The target is a PRC-barrel domain-containing protein from Xanthomonadales, and the sequence shown may be only one domain of it.

Target sequence: MSLTEQLDLKDGETLRVDSSRQTGPLANIDITNYSVLDARGDVVGKVEYTEDMAIKGFKVTHKAVRTDLEGKTVLQKFW

Starting binder, a 94-residue minibinder: DKIKKVIKLYSYIIDELGGYGIIIVEDFNPRSKKGKKILRILRNIAKLHKRLHKKEKLEIIIFVKSEEIKEITLSLLSSYFDEKNLKLEVIVVN

The two are predicted to dock like this:
């Protein structure tokens, strides 16, 4: 299931990649920060998306945290 | 103080592997998103093992579906596994 399917984006909302980085002891965790843009192109929120690959077995788990412009968490998903 | 951080990182890696020194990768595809991420991890393991001058043998066994994928995998990894205590095997499984 994709990130966009998990986020419950409204019609016309899109994601813009703001930054990404790798962390963890083997660079096994990818973190991507997005802005949520409305239909007008204005930022209405942020998303932090984490892809964590286990070193044993290489299973990937996902985490998405959406916040509003005040930094309040409005959605959090794990899969 | 940098050396202590590197030792802790290596100890974490070995603990995650169960202390066995063998890493098995099944159905590897270096062209996939998952495969590219695994490549990054394997390269970093090899670099860390060399940097710490580890005497313990670390073996990586990668199973692939074809000779073509084996050739690509070796081209991407062989230079990282060029010392006595760091063994790479790529095995075709049909």
């Amino acid at each position: 299931m994709s990130l966009t399917e998990q986020l419950d984006l409204k019609d016309g909302e899109t994601l813009r990649v703001d930054s990404s980085r790798q962390t963890g002891p083997l660079a096994n965790i990818d973190i991507t920060n997005y802005s949520v843009l409305d239909a007008r192109g204005d930022v209405v929120g942020k998303v932090e998306y984490t892809e964590d690959m286990a070193i044993k077995g290489f299973k990937v788990t996902h985490k998405a945290v959406r916040t509003d412009l005040e930094g309040k968490t409005v959605l959090q998903k794990f899969w | 103080d940098k050396i202590k951080k590197v030792i802790k990182l290596y100890s974490y890696i070995i603990d995650e592997l169960g202390g066995y020194g063998i890493i098995i990768v099944e159905d590897f595809n270096p062209r996939s998103k998952k495969g590219k991420k695994i490549l990054r991890i394997l390269r970093n393991i090899a670099k860390l093992h060399k940097r710490l001058h580890k005497k313990e043998k670390l073996e990586i066994i990668i199973f692939v579906k074809s000779e073509e994928i084996k050739e690509i995998t070796l081209s991407l990894l062989s230079s990282y596994f060029d010392e006595k205590n760091l063994k790479l095997e790529v095995i075709v499984v049909n």

Every structure and every binding outcome described here is computed by structure prediction; none has been measured.

The first mutant carries R40N, a replacement on the binder's helix 2. It is predicted to bind more weakly than the starting design, which stays the current lead. Arg40 packs on the target's Gln22, forms a salt bridge with the target's Asp30 and hydrogen-bonds to the backbone of the target's Ala27. Asn40 keeps only marginal contact with Gln22 and Ala27. The likely reason is that asparagine is shorter and uncharged, so it can neither reach as far nor pair with the aspartate.

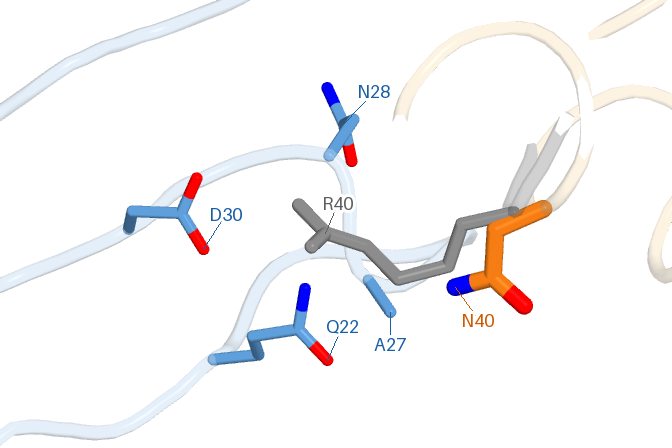
Close-up of R40N, with the old side chain in gray, the new one in orange, and the target's Gln22, Ala27, Asn28 and Asp30 in blue. Dashes in these pictures mark polar contacts in a single prediction; the text goes by what most predictions agree on, which may be fewer bonds.

Next comes Y12T, on the binder's helix 1. Predicted binding is unchanged, and the starting design remains the current lead. Tyr12 lies against the target's Pro25, while the smaller Thr12 has no lasting contact with the target. Losing an aromatic ring at no predicted cost suggests that this contact contributes little in this design.

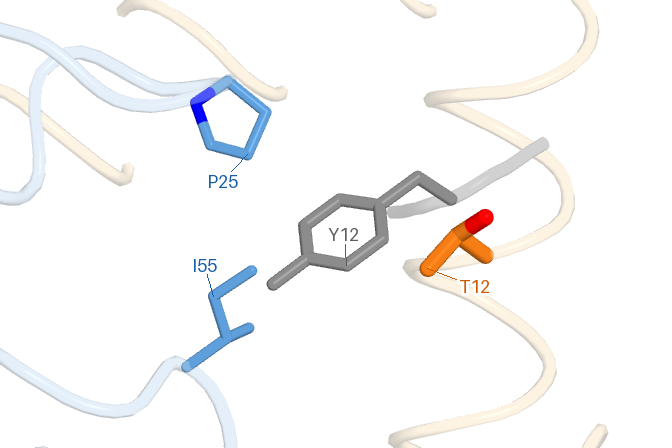
Close-up of Y12T beside the target's Pro25 and Ile55.

The mutant I24A alters the binder's strand 1. The calculation sees no real difference in binding, so the current lead is kept. Ile24 only grazes the target's Phe58, and Ala24 does the same. With so little contact to begin with, trimming the side chain probably removes nothing the interface depends on.

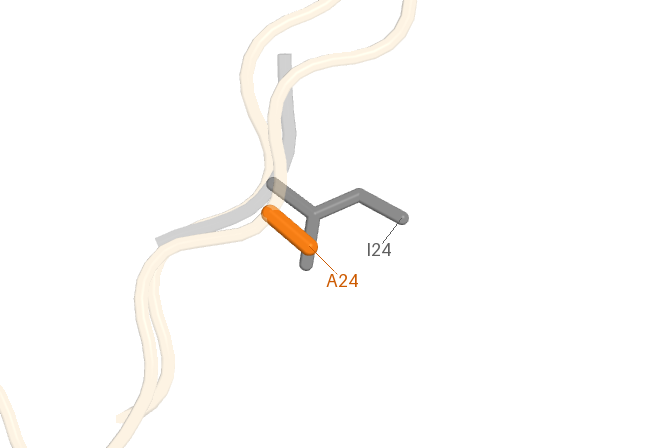
Close-up of I24A on the binder's strand 1, where no target residue is near enough to be drawn.

K37L, on helix 2, is disfavored by the calculation, and the starting design is retained. Lys37 does several jobs: it packs on the target's Asn28 and Met53, forms a salt bridge with the target's Asp30, and hydrogen-bonds to the backbone of the target's Glu51. For Leu37 the prediction gives no reliable placement, so its contacts cannot be read. A plausible reason for the loss is that leucine has no charge to offer a patch of the target containing both Asp30 and Glu51.

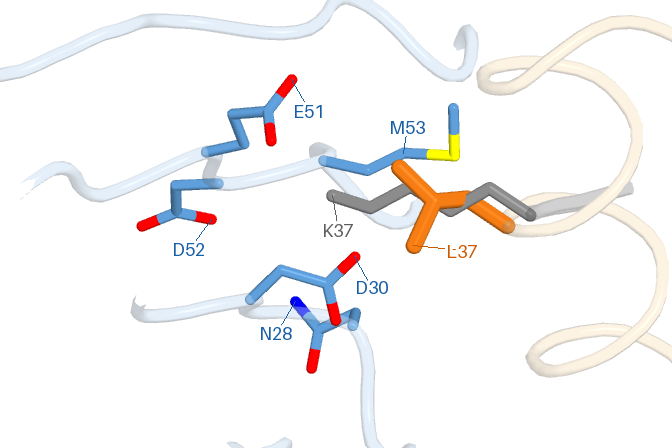
Close-up of K37L facing the target's Asn28, Asp30, Glu51, Asp52 and Met53.

I24G returns to strand 1 with a still smaller residue. Predicted binding again holds level, and the current lead does not change. Gly24, like Ile24 before it, makes only slight contact with the target's Phe58. Elsewhere, the binder's Arg40 now packs on the target's Ala27 and its Asn44 on the target's Leu26, though these additions bring no predicted gain. Position 24 appears to sit at the margin of the interface.

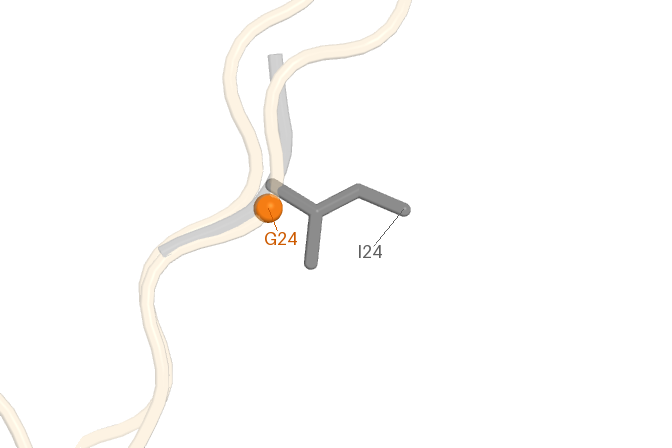
Close-up of I24G on the binder's strand 1, with no target residue near enough to be drawn.

Two replacements are made together in the next mutant: E16D on helix 1 and R40H on helix 2. It is expected to be a much weaker binder than the starting design, which stays in place. In the lead, Glu16 packs on the target's Ile55, and Arg40 holds Gln22, Ala27 and Asp30 as before. Neither Asp16 nor His40 is placed with any certainty. Histidine is shorter than arginine and often uncharged, which may weaken the pairing with Asp30, but the pair of edits leaves each one's share of the loss unknown.

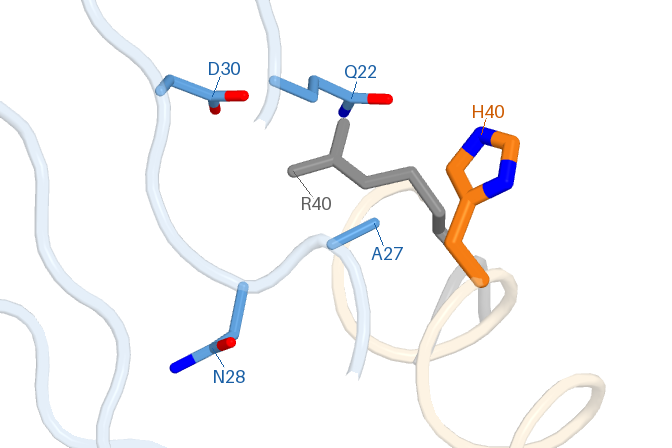
Close-up of R40H near the target's Gln22, Ala27, Asn28 and Asp30.

The following mutant combines L9F on helix 1 with R40K on helix 2. Predicted binding is reduced, and the current lead stands. Phe9 keeps Leu9's packing on the target's Pro25 and adds Leu26, and the binder's Asn44 also comes to pack on Leu26. Lys40, however, retains only a hydrogen bond to the target's Gln22; the contacts with Ala27 and Asp30 are gone. Lysine keeps the positive charge but is shorter than arginine, which may be why it falls short here, although L9F cannot be cleared of blame.

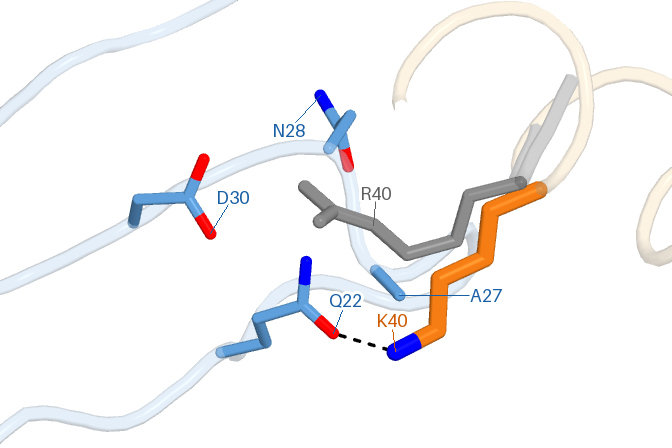
Close-up of R40K near the target's Gln22, Ala27, Asn28 and Asp30.

K34L and K37N, both on helix 2, are tried as a pair. The mutant is predicted to bind far more weakly, and the starting design remains the lead. Lys34 packs on the target's Met53 and Phe58, and Lys37 serves Asn28, Met53, Asp30 and Glu51. The model gives no dependable position for Leu34 or Asn37. Two positive charges disappear next to an acidic stretch of the target, a likely part of the problem, but the two edits cannot be judged separately.

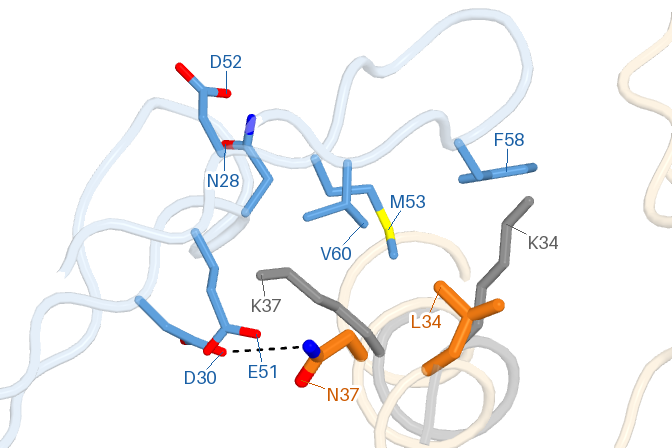
Close-up of K34L and K37N, with the target's Asn28, Asp30, Glu51, Asp52, Met53, Phe58 and Val60.

Another helix 2 pair follows: R40W with N44I. Binding is strongly disfavored by the calculation, and the current lead is unchanged. Arg40 brings its salt bridge and hydrogen bond, and Asn44 hydrogen-bonds to the backbone of the target's Leu26. Trp40 and Ile44 have no trustworthy pose. Tryptophan is large but cannot supply the charge that Asp30 pairs with, which may account for some of the loss; the part played by N44I stays open.

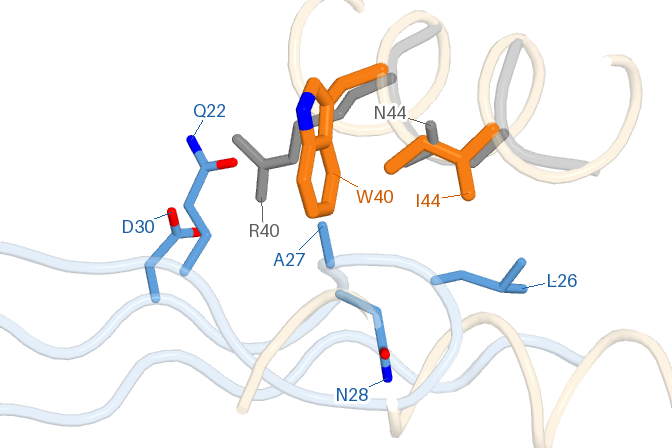
Close-up of R40W and N44I, laid onto the earlier design's pose, near the target's Gln22, Leu26, Ala27, Asn28 and Asp30.

Y12G removes the side chain at position 12 of helix 1 altogether. Predicted binding does not move, and the starting design is still the lead. The packing of Tyr12 on the target's Pro25 vanishes, while Arg40 gains packing on the target's Ala27 and Asn44 on its Leu26. Together with Y12T, this suggests that the starting design does not lean on the tyrosine.

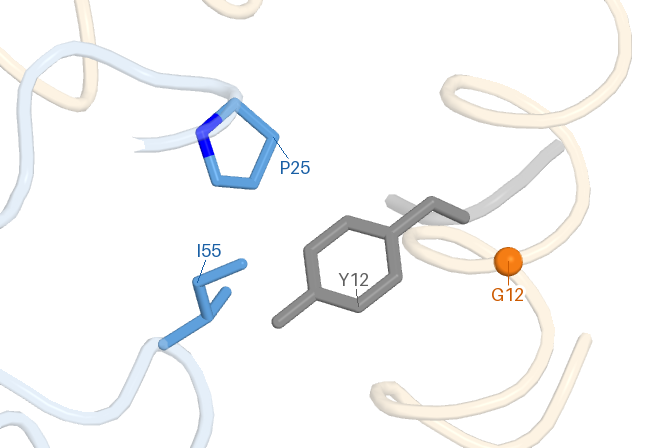
Close-up of Y12G beside the target's Pro25 and Ile55.

L17F places a larger, aromatic residue near the end of helix 1. The mutant is predicted to bind about as well as the current lead, which is kept. Leu17 has no settled contact with the target, whereas Phe17 packs on the target's Ile55 and Lys56, and the binder's Glu16 gains a hydrogen bond from its own backbone to Lys56. The contacts do not explain why these additions bring no predicted benefit.

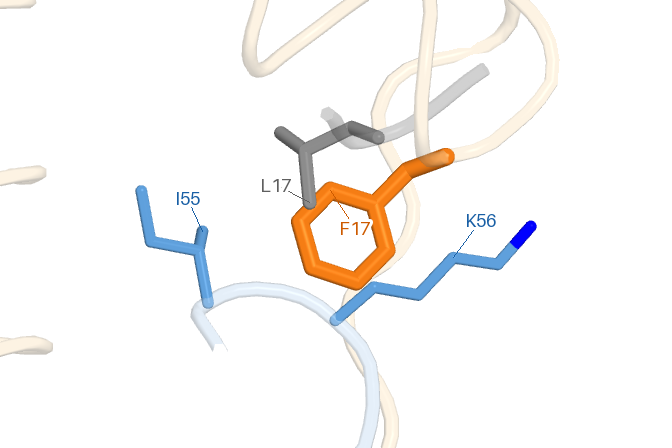
Close-up of L17F against the target's Ile55 and Lys56.

With K34R, one positively charged residue on helix 2 takes the place of another. Predicted binding is unchanged, and so is the lead. Arg34 still packs on the target's Phe58 and adds a hydrogen bond to that residue's backbone, but gives up Lys34's packing on Met53. Arg40 and Asn44 again pick up packing on the target's Ala27 and Leu26. Keeping the charge and a long side chain is probably what makes this an even trade.

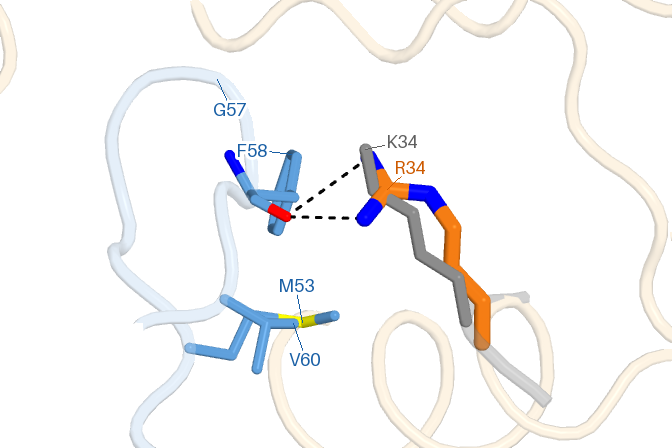
Close-up of K34R near the target's Met53, Gly57, Phe58 and Val60.

I45L, on helix 2, exchanges one hydrophobic residue for another of equal size but different branching. This mutant is predicted to bind more tightly, and it becomes the current lead. Both Ile45 and Leu45 pack on the target's Leu26. Arg40 also gains packing on Ala27 and Asn44 on Leu26, yet the same additions appear in mutants with no predicted gain, so they are a poor explanation. The contacts leave the cause open; leucine's different shape may simply suit Leu26 better.

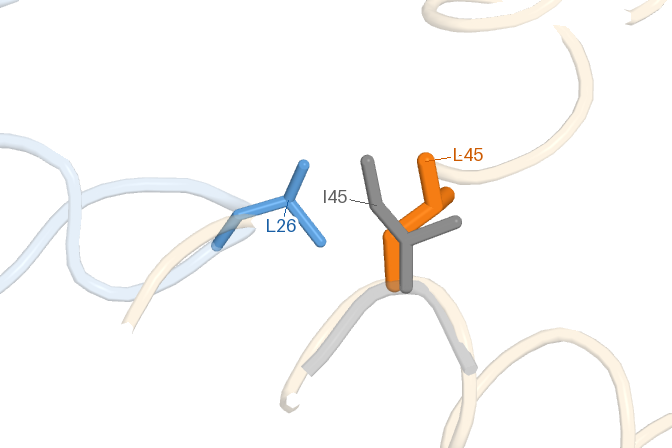
Close-up of I45L against the target's Leu26.

On this new lead, N44D and L48R are introduced together on helix 2. Predicted binding is severely reduced, and the I45L design is retained. Asn44 had packed on the target's Leu26 and hydrogen-bonded to its backbone, while Leu48 made slight contact with the same residue. Neither Asp44 nor Arg48 can be placed confidently. Both edits put charge beside a hydrophobic leucine, a probable mismatch, though which one does more harm is unclear.

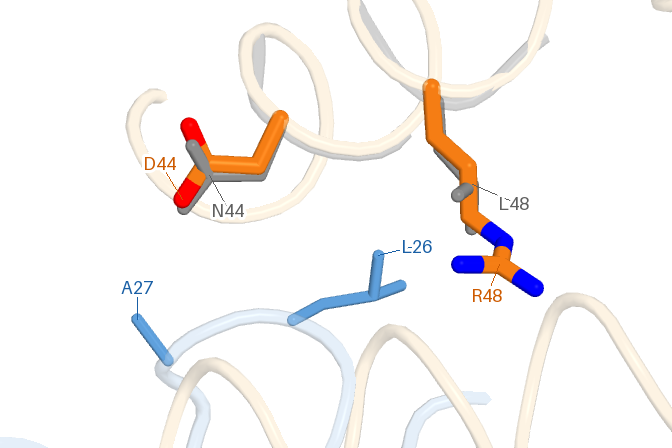
Close-up of N44D and L48R, laid onto the earlier design's pose, near the target's Leu26 and Ala27.

I41Y puts an aromatic residue in the middle of helix 2. The mutant is expected to be a much stronger binder and takes over as the current lead. Ile41 packs on the target's Leu26, Asn28, Met53 and Phe58. Tyr41 keeps all of these but Asn28, adds Ile55, and hydrogen-bonds to the backbone of Ile55. Around it, the binder's Glu16 and Leu17 now pack on Ile55, and Lys34 hydrogen-bonds to the backbone of Phe58. In exchange, Lys34 loses its packing on Met53, and Lys37 and Asn44 lose their hydrogen bonds to the backbones of Glu51 and Leu26. Tyrosine's larger ring and polar hydroxyl likely let one residue serve both the hydrophobic surface and the backbone.

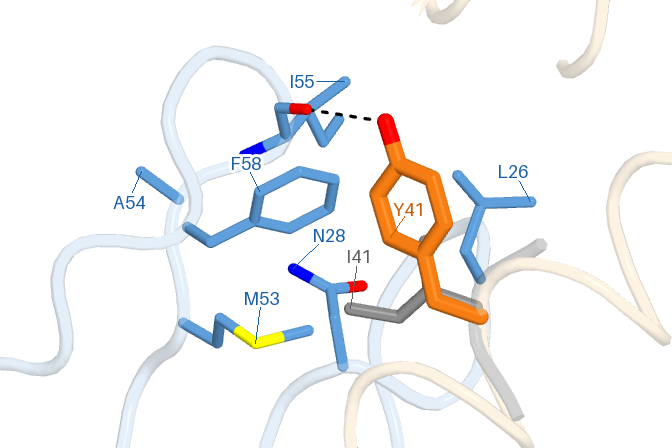
Close-up of I41Y among the target's Leu26, Asn28, Met53, Ala54, Ile55 and Phe58.

L48V shortens a hydrophobic side chain on helix 2. It is predicted to bind far more weakly, and the I41Y design stays the lead. Leu48 touches the target's Pro25 and Leu26 only lightly, and Val48 has no stable contact with either. Packing is also lost between the binder's Leu17 and the target's Ile55, Lys34 and Val60, and Lys37 and Glu51. Valine's smaller size may matter, but such modest direct contacts do not fully explain so large a drop.

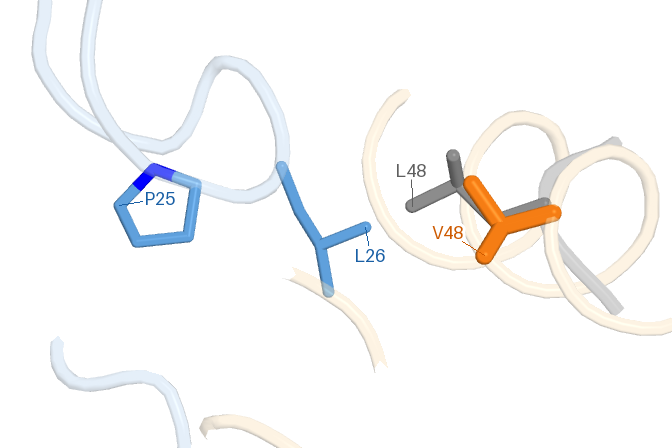
Close-up of L48V near the target's Pro25 and Leu26.

Y12F on helix 1 and N44V on helix 2 are made together. Predicted binding is improved, and this mutant becomes the current lead. Phe12 still packs on the target's Pro25 but no longer on Ile55, which Tyr12 had also reached in the previous lead. Val44 keeps Asn44's packing on Leu26. Lys34 loses its packing on Val60, and Lys37 its packing on Glu51, so the contact changes do not account for the gain. Both edits remove a polar group beside hydrophobic target residues, which may help, but the credit cannot be divided between them.

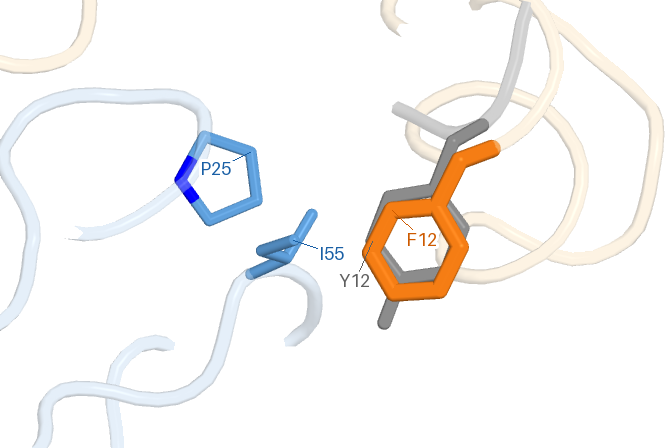
Close-up of Y12F beside the target's Pro25 and Ile55.

That last mutant is the best design overall, carrying Y12F, I41Y, N44V and I45L, and it is predicted to bind far more tightly than the starting design.

Final design: DKIKKVIKLYSFIIDELGGYGIIIVEDFNPRSKKGKKILRYLRVLAKLHKRLHKKEKLEIIIFVKSEEIKEITLSLLSSYFDEKNLKLEVIVVN

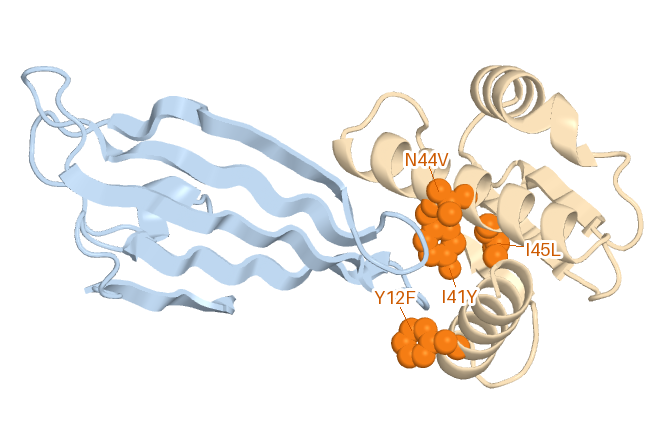
The whole final complex, with the target in pale blue, the binder in pale orange, and the side chains that differ from the starting design as orange spheres.

What this target wants, according to the predictions, is a helix 2 that joins positive charge to a well-shaped hydrophobic face. Position 40 favors arginine, which reaches the target's Gln22, Ala27 and Asp30. Asparagine alone is predicted to weaken binding, and histidine, lysine and tryptophan all appear in weaker mutants, though each alongside a second edit. Position 37 favors lysine, which in the final design pairs with Asp30 and Glu51; leucine alone is disfavored, and asparagine fares badly in company with K34L. At position 34, lysine and arginine are predicted to be equivalent, while the case against leucine rests on that same pair. Lys33 also forms a salt bridge with Glu51, but it has not been varied.

The hydrophobic side of helix 2 meets the target's Leu26, Met53, Ile55 and Phe58. Tyrosine at position 41 brings the largest predicted gain from a single replacement, combining an aromatic ring with a hydrogen bond to the backbone of Ile55. Leucine is favored over isoleucine at position 45 and over valine at position 48, even though Leu48 itself makes little contact. Valine at position 44 belongs to the best design, but its own contribution is not isolated, and isoleucine there has been tried only beside R40W. Charge at positions 44 and 48 is best avoided, with the caution that aspartate and arginine were tested there only together.

Helix 1 and strand 1 give more freedom. Position 12 tolerates threonine or glycine in the starting design, and phenylalanine is present in the best one. Phenylalanine at position 17 and small residues at position 24 leave predicted binding unchanged, so these places offer little leverage. Positions 9 and 16 have been altered only alongside Arg40, and their preferences remain open. The broader lesson is that added contacts do not guarantee a predicted gain: the calculation favors keeping the charged anchors on helix 2 and refining the hydrophobic residues between them.